Side-chain choices in a minibinder for a Bacillus group-specific protein

At the centre of this site is a leucine on a strand of the target, the group-specific protein from Bacillus. A 93-residue minibinder surrounds it with its first strand, its second helix and the loop leading into that helix.

Target sequence: MTNKVKIVTHSGGVLEVKLEDGKLIDFIQWIEQESSSVFPISVNDKKTIYLTSVSVELFSVDKEEK

Starting binder: NPSKRSLFHLLLRLRNGRLVRLSMFTIDLSRIKGPSEEFRAEDSDAYIRLEPVDGDLVVDYKPPSSLSKAAREVADEFAESMRERFRELRREQ

In silico complex, binder last:
């Protein structure tokens, strides 16, 4: 199951990505743990964006059906 | 009926580094019948109230007052996606 996730950083950046259920669960747990590590998000087959947990202001999740 | 649900997660991190967790809630649009249903965050005054009216969905939401403009825009987009998804579910019935 793929989820559409929009992530807003405190700097005002907005990232829209698709995460499978397992990765989404990891993302939520990583945020809640206030981990000091970076979280990799694949934008496509060749691009990965790395986030710090303190940079995330808000995210929203919509499930996709296909 | 479709079993797909919209999931709304809010996490607010204050600029001093303190975490104010807004609850996660899962909304199953196929279960919304009326007159209204309300989903409230655990740690803020944020809420989403959903009311079906004549085949449309009235979405009344109050995001946390401390959201940045960009975050509020994302929350507004989420609310619109719920309206559109509800219309899709109604057309399939």
């Amino acid at each position: 199951m793929t989820n559409k996730v929009k992530i807003v950083t405190h700097s005002g950046g907005v990232l829209e990505v698709k995460l499978e259920d397992g990765k989404l669960i990891d993302f939520i747990q990583w945020i809640e743990q206030e981990s000091s590590s970076v979280f990799p998000i694949s934008v496509n087959d060749k691009k990965t964006i790395y986030l710090t947990s303190v940079s995330v202001e808000l995210f929203s999740v919509d499930k996709e059906e296909k | 009926n479709p079993s797909k649900r919209s999931l709304f997660h809010l996490l607010l991190r204050l600029r001093n580094g303190r975490l104010v967790r807004l609850s996660m809630f899962t909304i199953d649009l196929s279960r919304i019948k009326g007159p209204s249903e309300e989903f409230r965050a655990e740690d803020s005054d944020a809420y989403i109230r959903l009311e079906p009216v004549d085949g449309d969905l009235v979405v009344d939401y109050k995001p946390p007052s401390s959201l940045s403009k960009a975050a509020r825009e994302v929350a507004d987009e989420f609310a619109e996606s719920m309206r559109e998804r509800f219309r899709e579910l109604r057309r399939e019935q």

That leucine is target L58, and its strand runs from E57 to K63, with target I28 and I31 on a nearby helix. Every structure and outcome here comes from prediction, and none has been measured. Each trial is compared with the parent sequence, meaning the best binder up to that point, and all changes are made in the binder.

Trial 1. The binder is changed by L11G, and predicted binding improves. Binder L11, in the first strand, rests against target I31 and F59. Glycine gives up that packing but forms a backbone hydrogen bond with F59, while binder L22 takes up contact with target I31. Removing the side chain plausibly lets the strands pair more closely. L11G is carried forward.

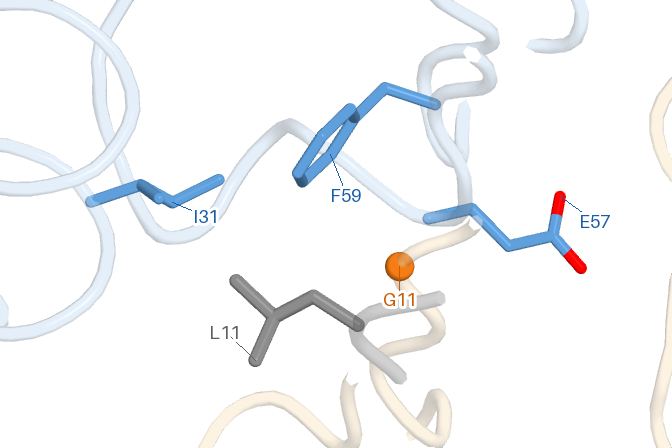
L11G beside target I31, E57 and F59, with the old side chain in gray, the new residue in orange and target residues in blue. The close-ups each come from a single predicted structure, whose polar contacts are dashed; the discussion ignores those that don't recur across predictions.

Trial 2. Variant A71I has far lower predicted affinity than the parent sequence. Binder A71, in the second helix, nestles against target V8, E57 and L58. With isoleucine, no reliable complex emerges, which suggests that the space is too tight for a branched side chain. Alanine stays.

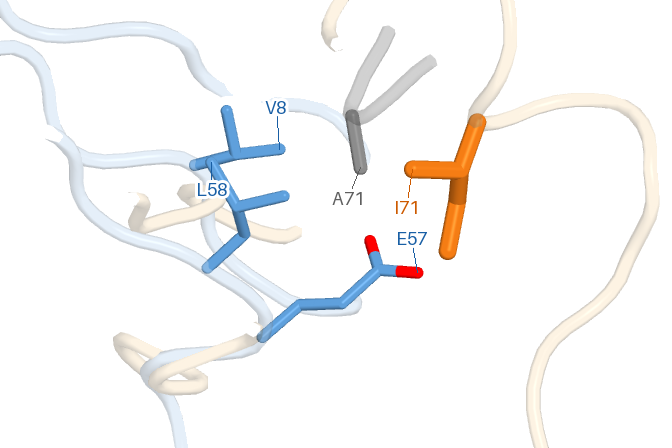
A71I laid onto the earlier design's pose, near target V8, E57 and L58.

Trial 3. If H9Y is built into the binder, the target is expected to find it a looser partner. This first-strand position keeps its backbone hydrogen bond and packing with target V61, and tyrosine also reaches target I28 and F59. However, binder F8 leaves target D62 and binder L22 leaves target I31, so the larger ring may gain its contacts at its neighbours' expense. The change is dropped.

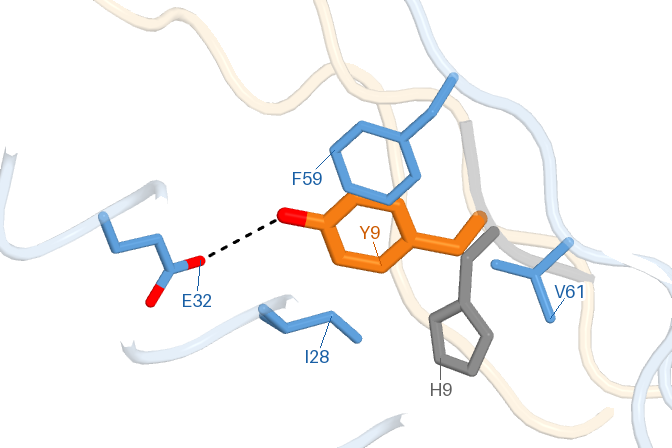
H9Y with target I28, E32, F59 and V61.

Trial 4. With S68Y, affinity is predicted to fall sharply. Binder S68, in the loop before the second helix, hydrogen-bonds to target E57 through both backbone and side chain. The variant cannot be placed reliably on the target. Tyrosine also has a hydroxyl, but probably holds it too far out to replace serine's. Serine is retained.

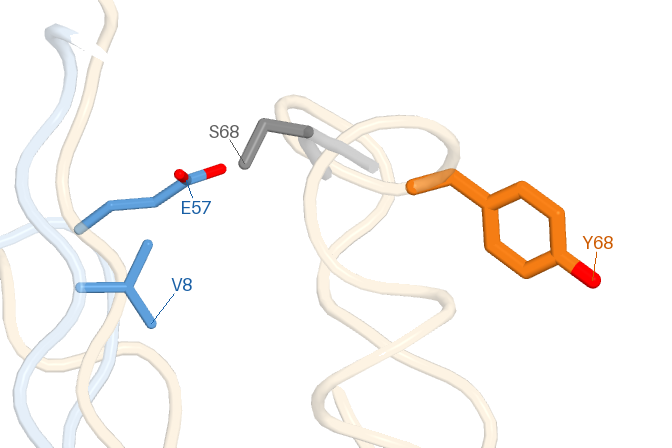
S68Y laid onto the earlier design's pose, near target V8 and E57.

Trial 5. The binder receives L14H+A71L, and a large loss of predicted binding follows. In the parent sequence, loop residue L14 only grazes target H10, whereas binder A71 fits against target V8, E57 and L58. No dependable arrangement is found for the variant. Crowding at position 71 is a reasonable suspicion, though this pair cannot separate the effects. Neither change is kept.

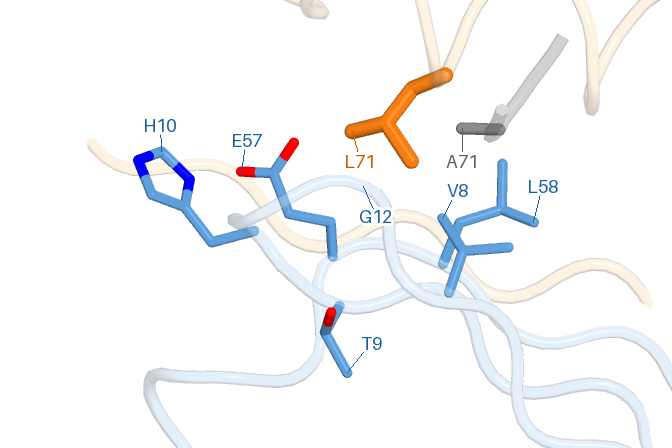
A71L among target V8, T9, H10, G12, E57 and L58.

Trial 6. For L67Y+A70I, computed affinity is far below that of the parent sequence. Binder loop residue L67 lies against target E57 and L58, and binder helix residue A70 skims target V8, G12 and V14. Enlarging both leaves no credible bound structure, perhaps because the start of the helix can no longer settle onto the target. The pair is discarded.

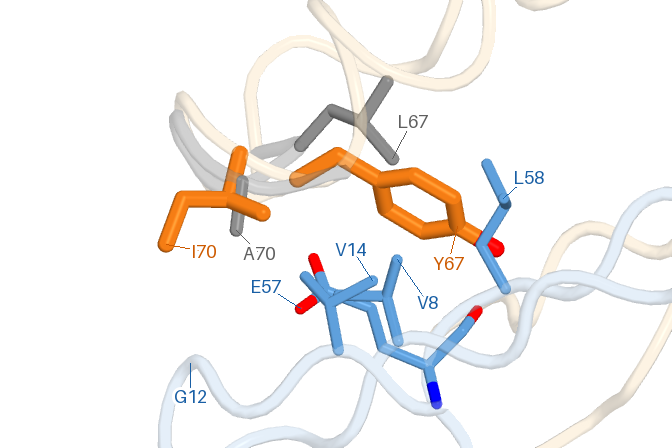
L67Y+A70I with target V8, G12, V14, E57 and L58.

Trial 7. Given A71L alone, the binder is modelled as a much looser partner. Alanine's fit against target V8, E57 and L58 again gives way to an uncertain placement. Leucine here is therefore enough to do the damage without L14H, and its similar behaviour to isoleucine points to size as the problem. The parent sequence stands.

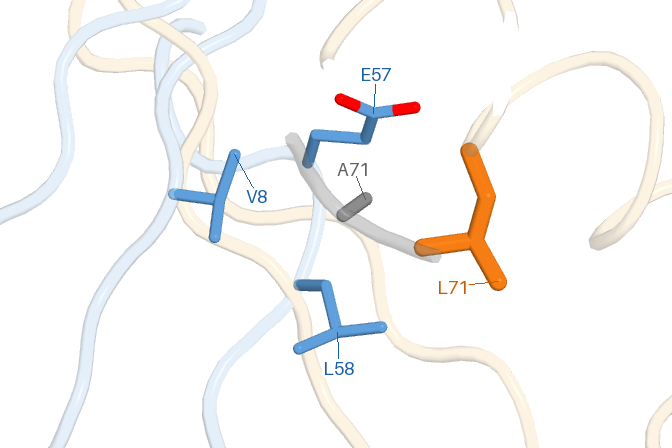
A71L laid onto the earlier design's pose, beside target V8, E57 and L58.

Trial 8. In the event of L12F, predicted affinity increases. Both residues at this first-strand position lean on target L58, and the aromatic ring may cover it more fully. Elsewhere, binder M24 gains contact with target I28, while binder R13 loses its packing against target E57. L12F joins the parent sequence.

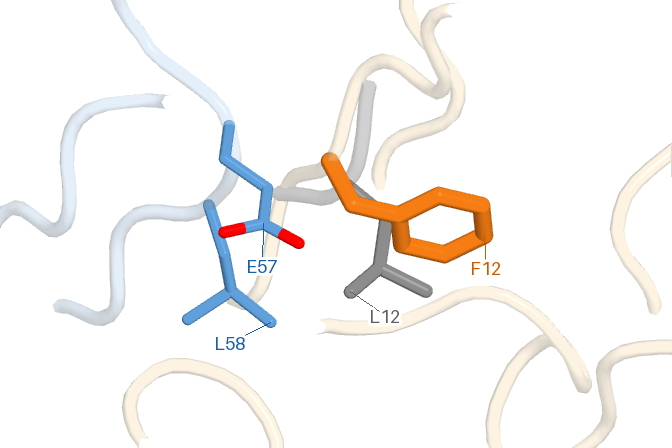
L12F next to target E57 and L58.

Trial 9. The change K4R has no net effect on predicted binding. Binder K4, in the first helix, makes only glancing contact with target K63. Arginine forms a salt bridge with target D21, and binder L22 meets target F59. An exposed ion pair often yields little because water competes for both charges, which may apply here. Lysine stays.

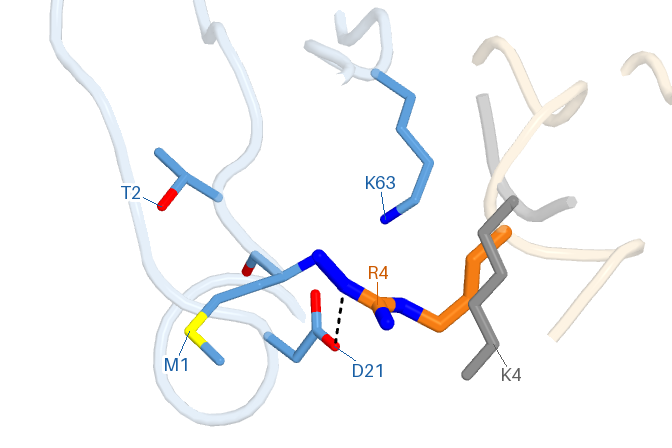
K4R with target M1, T2, D21 and K63.

Trial 10. Variant K4D shows a computed affinity similar to that of the parent sequence. Aspartate brushes target M1 and K63, much as lysine brushes the latter. Binder R13 adds a hydrogen bond to target S53, and binder L22 touches target F59, without evident benefit. Charge at position 4 seems to matter little, and the change is not adopted.

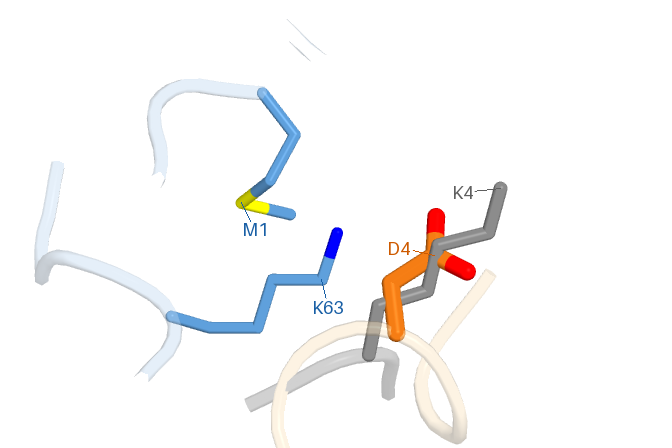
K4D near target M1 and K63.

Trial 11. If H9N+P63L is introduced, the target is predicted to find the binder a tighter partner. Asparagine keeps histidine's backbone hydrogen bond and packing with target V61 but no longer reaches target I28. Binder loop position 63, previously without lasting contact, now grazes target L58. Binder L7 gains a backbone hydrogen bond with target K63, binder R13 bonds to target S53, and binder L22 meets target F59, although binder L67 and A71 lose target L58 and V8, respectively. Longer strand pairing may explain the gain, but neither change can be credited alone. Both are carried forward.

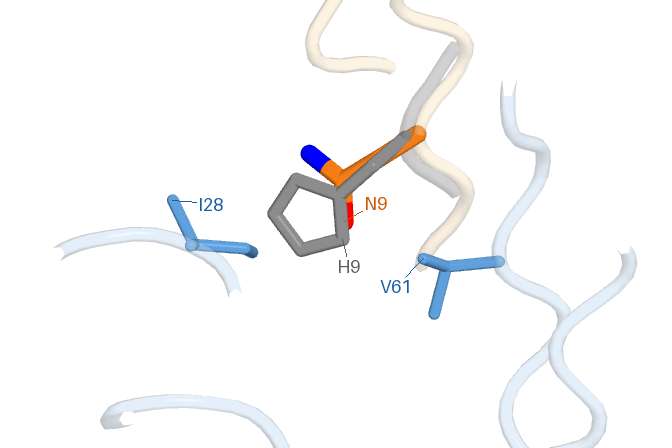
H9N with target I28 and V61.

Trial 12. With R21Y+V74F, affinity is expected to drop steeply. Binder loop position 21 loses its faint contact with target E34. In the second helix, phenylalanine keeps valine's contacts with target K6, V8 and L58 and adds S60. Binder R13 gains a bond to the target V56 backbone, but binder R5, R15 and R85 lose contacts with target E65, H10 and K63, respectively. The ring may wedge the helix outward, though R21Y could also contribute. Neither is kept.

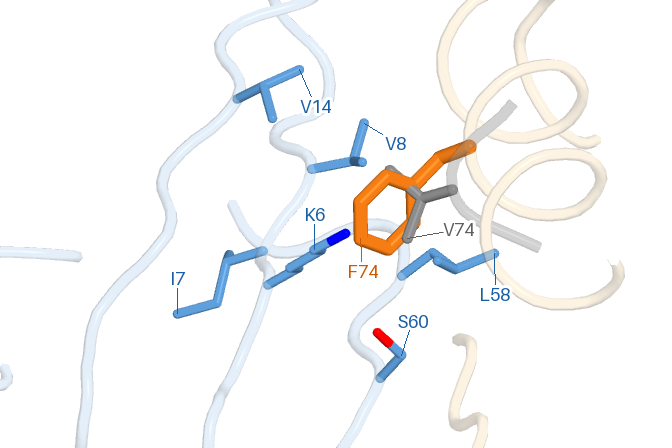
V74F among target K6, I7, V8, V14, L58 and S60.

Trial 13. The binder is changed by R85K, and predicted binding is impaired. Binder R85, in the second helix, forms a salt bridge with target D62 and a hydrogen bond to the target K63 backbone. Lysine sustains neither, and binder K4 and R5 lose target M1 and E65. Since the charge is the same, arginine's reach and multiple hydrogen-bond donors are probably what count. Arginine stays.

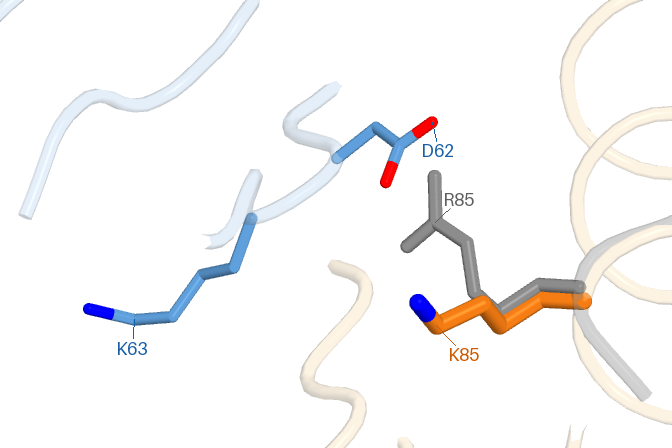
R85K beside target D62 and K63.

Trial 14. Variant L67F is about level with the parent sequence in predicted affinity. Leucine at this loop position touches target E57, and phenylalanine extends to target L58 as well. The ring appears to be accommodated without adding anything useful, so leucine is retained.

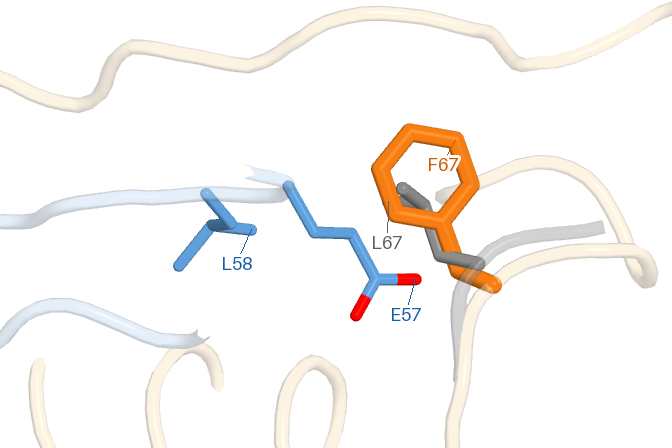
L67F against target E57 and L58.

Trial 15. Carrying N9V+L67S, the binder is modelled as an essentially unchanged partner. Valine preserves the backbone bond and packing with target V61 and adds target F59, while serine keeps only a trace of leucine's contact with target E57. Binder L63 settles against target L58, but binder L7 loses its backbone bond with target K63. Gains and losses may cancel, and the pair is not adopted.

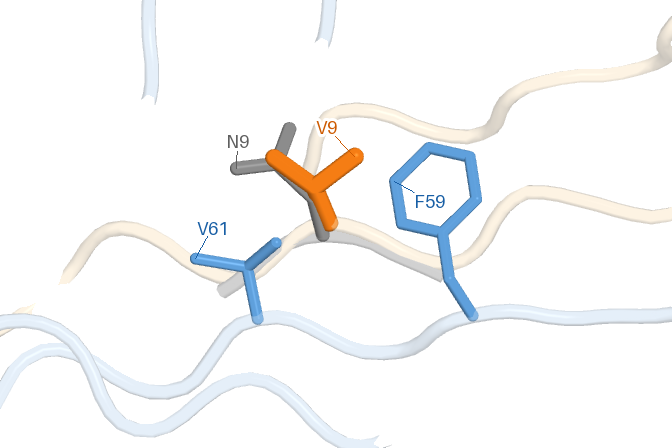
N9V with target F59 and V61.

Trial 16. In the event of R5L+F12I, computed affinity decreases. Binder position 5, in the first helix, loses target E65, while isoleucine still touches target L58 as phenylalanine does. Binder R13 trades a hydrogen bond to target S53 for contact with target V54, and binder L7 and M24 lose packing against target K63 and F59. Either change could be unsettling the strand, and both are dropped.

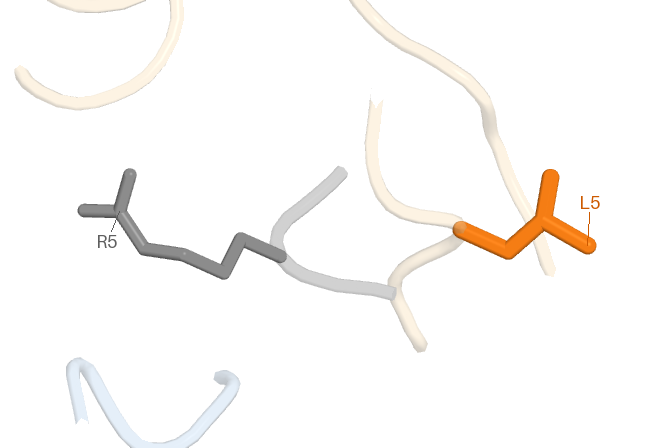
R5L with the old binder laid onto the new pose, and no target residue close enough to be drawn.

Trial 17. The change L67Y weakens predicted binding. Like phenylalanine, tyrosine adds target L58 to the existing E57 contact. Binder R13 and L63 gain contacts with target V56 and L58, but binder R15, L22 and A71 lose target H10, F59 and E57, respectively. Because phenylalanine is tolerated, the likely cause is the hydroxyl, which may shift the binder slightly. The parent sequence stands.

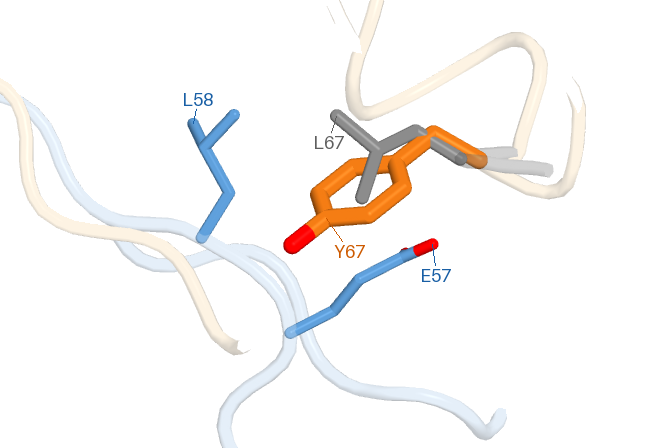
L67Y against target E57 and L58.

Trial 18. For F12Q+R13N, modelled affinity is far lower than for the parent sequence. In the first strand, glutamine only skims target E57 and L58, where phenylalanine covers the leucine. Asparagine keeps arginine's bonds to the target S53 and E57 backbones and adds one to V56, but loses those to the target I31 backbone and S53 side chain. Binder R5 also leaves target E65, and binder L7 loses its backbone bond with target K63. Lost hydrophobic cover and shorter reach may both contribute. Neither change is kept.

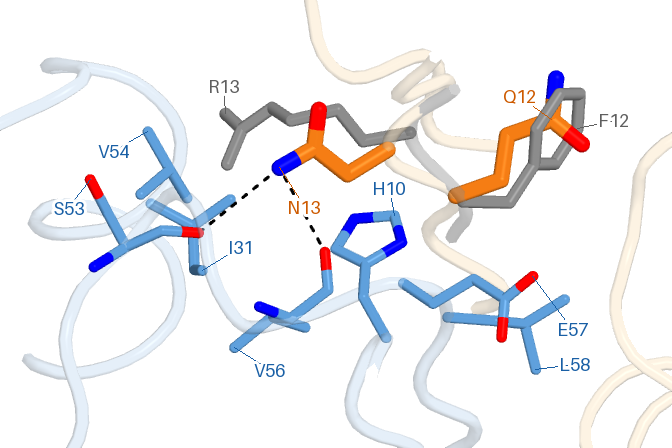
F12Q+R13N with target H10, I31, S53, V54, V56, E57 and L58.

Trial 19. If R5L+A71K is engineered in, the target is expected to find the binder a far looser partner. In the parent sequence, R5 touches target E65 and A71 sits against target E57 and L58, but the variant has no trustworthy placement. A long, charged lysine fits the crowding inferred earlier at position 71, although its effect is not isolated here. The pair is discarded.

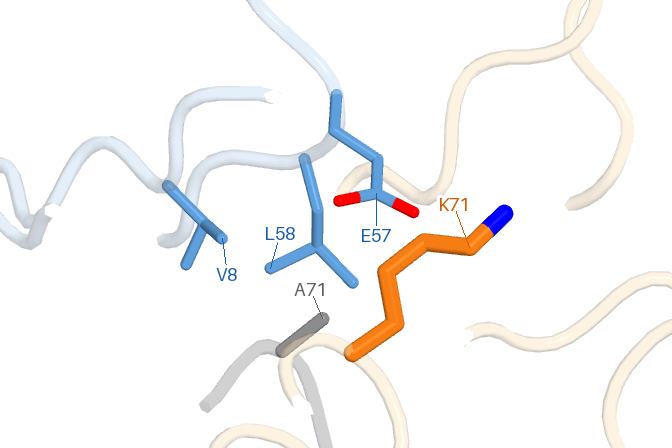
A71K near target V8, E57 and L58.

The best design overall carries H9N+L11G+L12F+P63L. Its predicted binding is far better than that of the starting binder, and its interface is modelled with confidence.

Final binder: NPSKRSLFNLGFRLRNGRLVRLSMFTIDLSRIKGPSEEFRAEDSDAYIRLEPVDGDLVVDYKLPSSLSKAAREVADEFAESMRERFRELRREQ

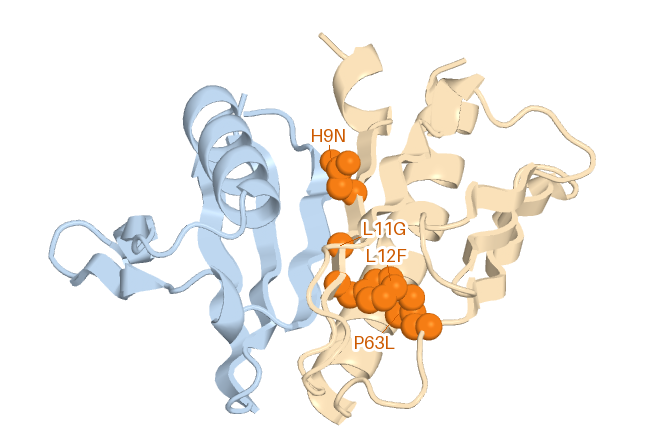
The whole final complex, with the target in pale blue, the binder in pale orange and side chains that differ from the start as orange spheres.

The predictions favor a binder that pairs its backbone with the target strand, joining binder L7, N9, G11 and R13 to target K63, V61, F59 and E57, respectively. Along this strand they prefer glycine over leucine at position 11 and phenylalanine over leucine at 12, where the ring meets target L58. Asparagine at 9 does well together with leucine at 63, whereas tyrosine at 9 does not.

On the binder's loop and helix, the predictions favor serine at 68 for bonding to target E57, a small alanine at 71, and arginine at 85 for target D62 and K63. Binder R13, A70 and V74 also seem worth keeping, though the evidence comes only from paired changes. Binder position 4 accepts either charge, and 67 accepts leucine or phenylalanine but fares worse with tyrosine. Above all, the predictions argue against bulk at binder positions 68 and 71, and against judging a change by its own new contacts without checking what is lost elsewhere.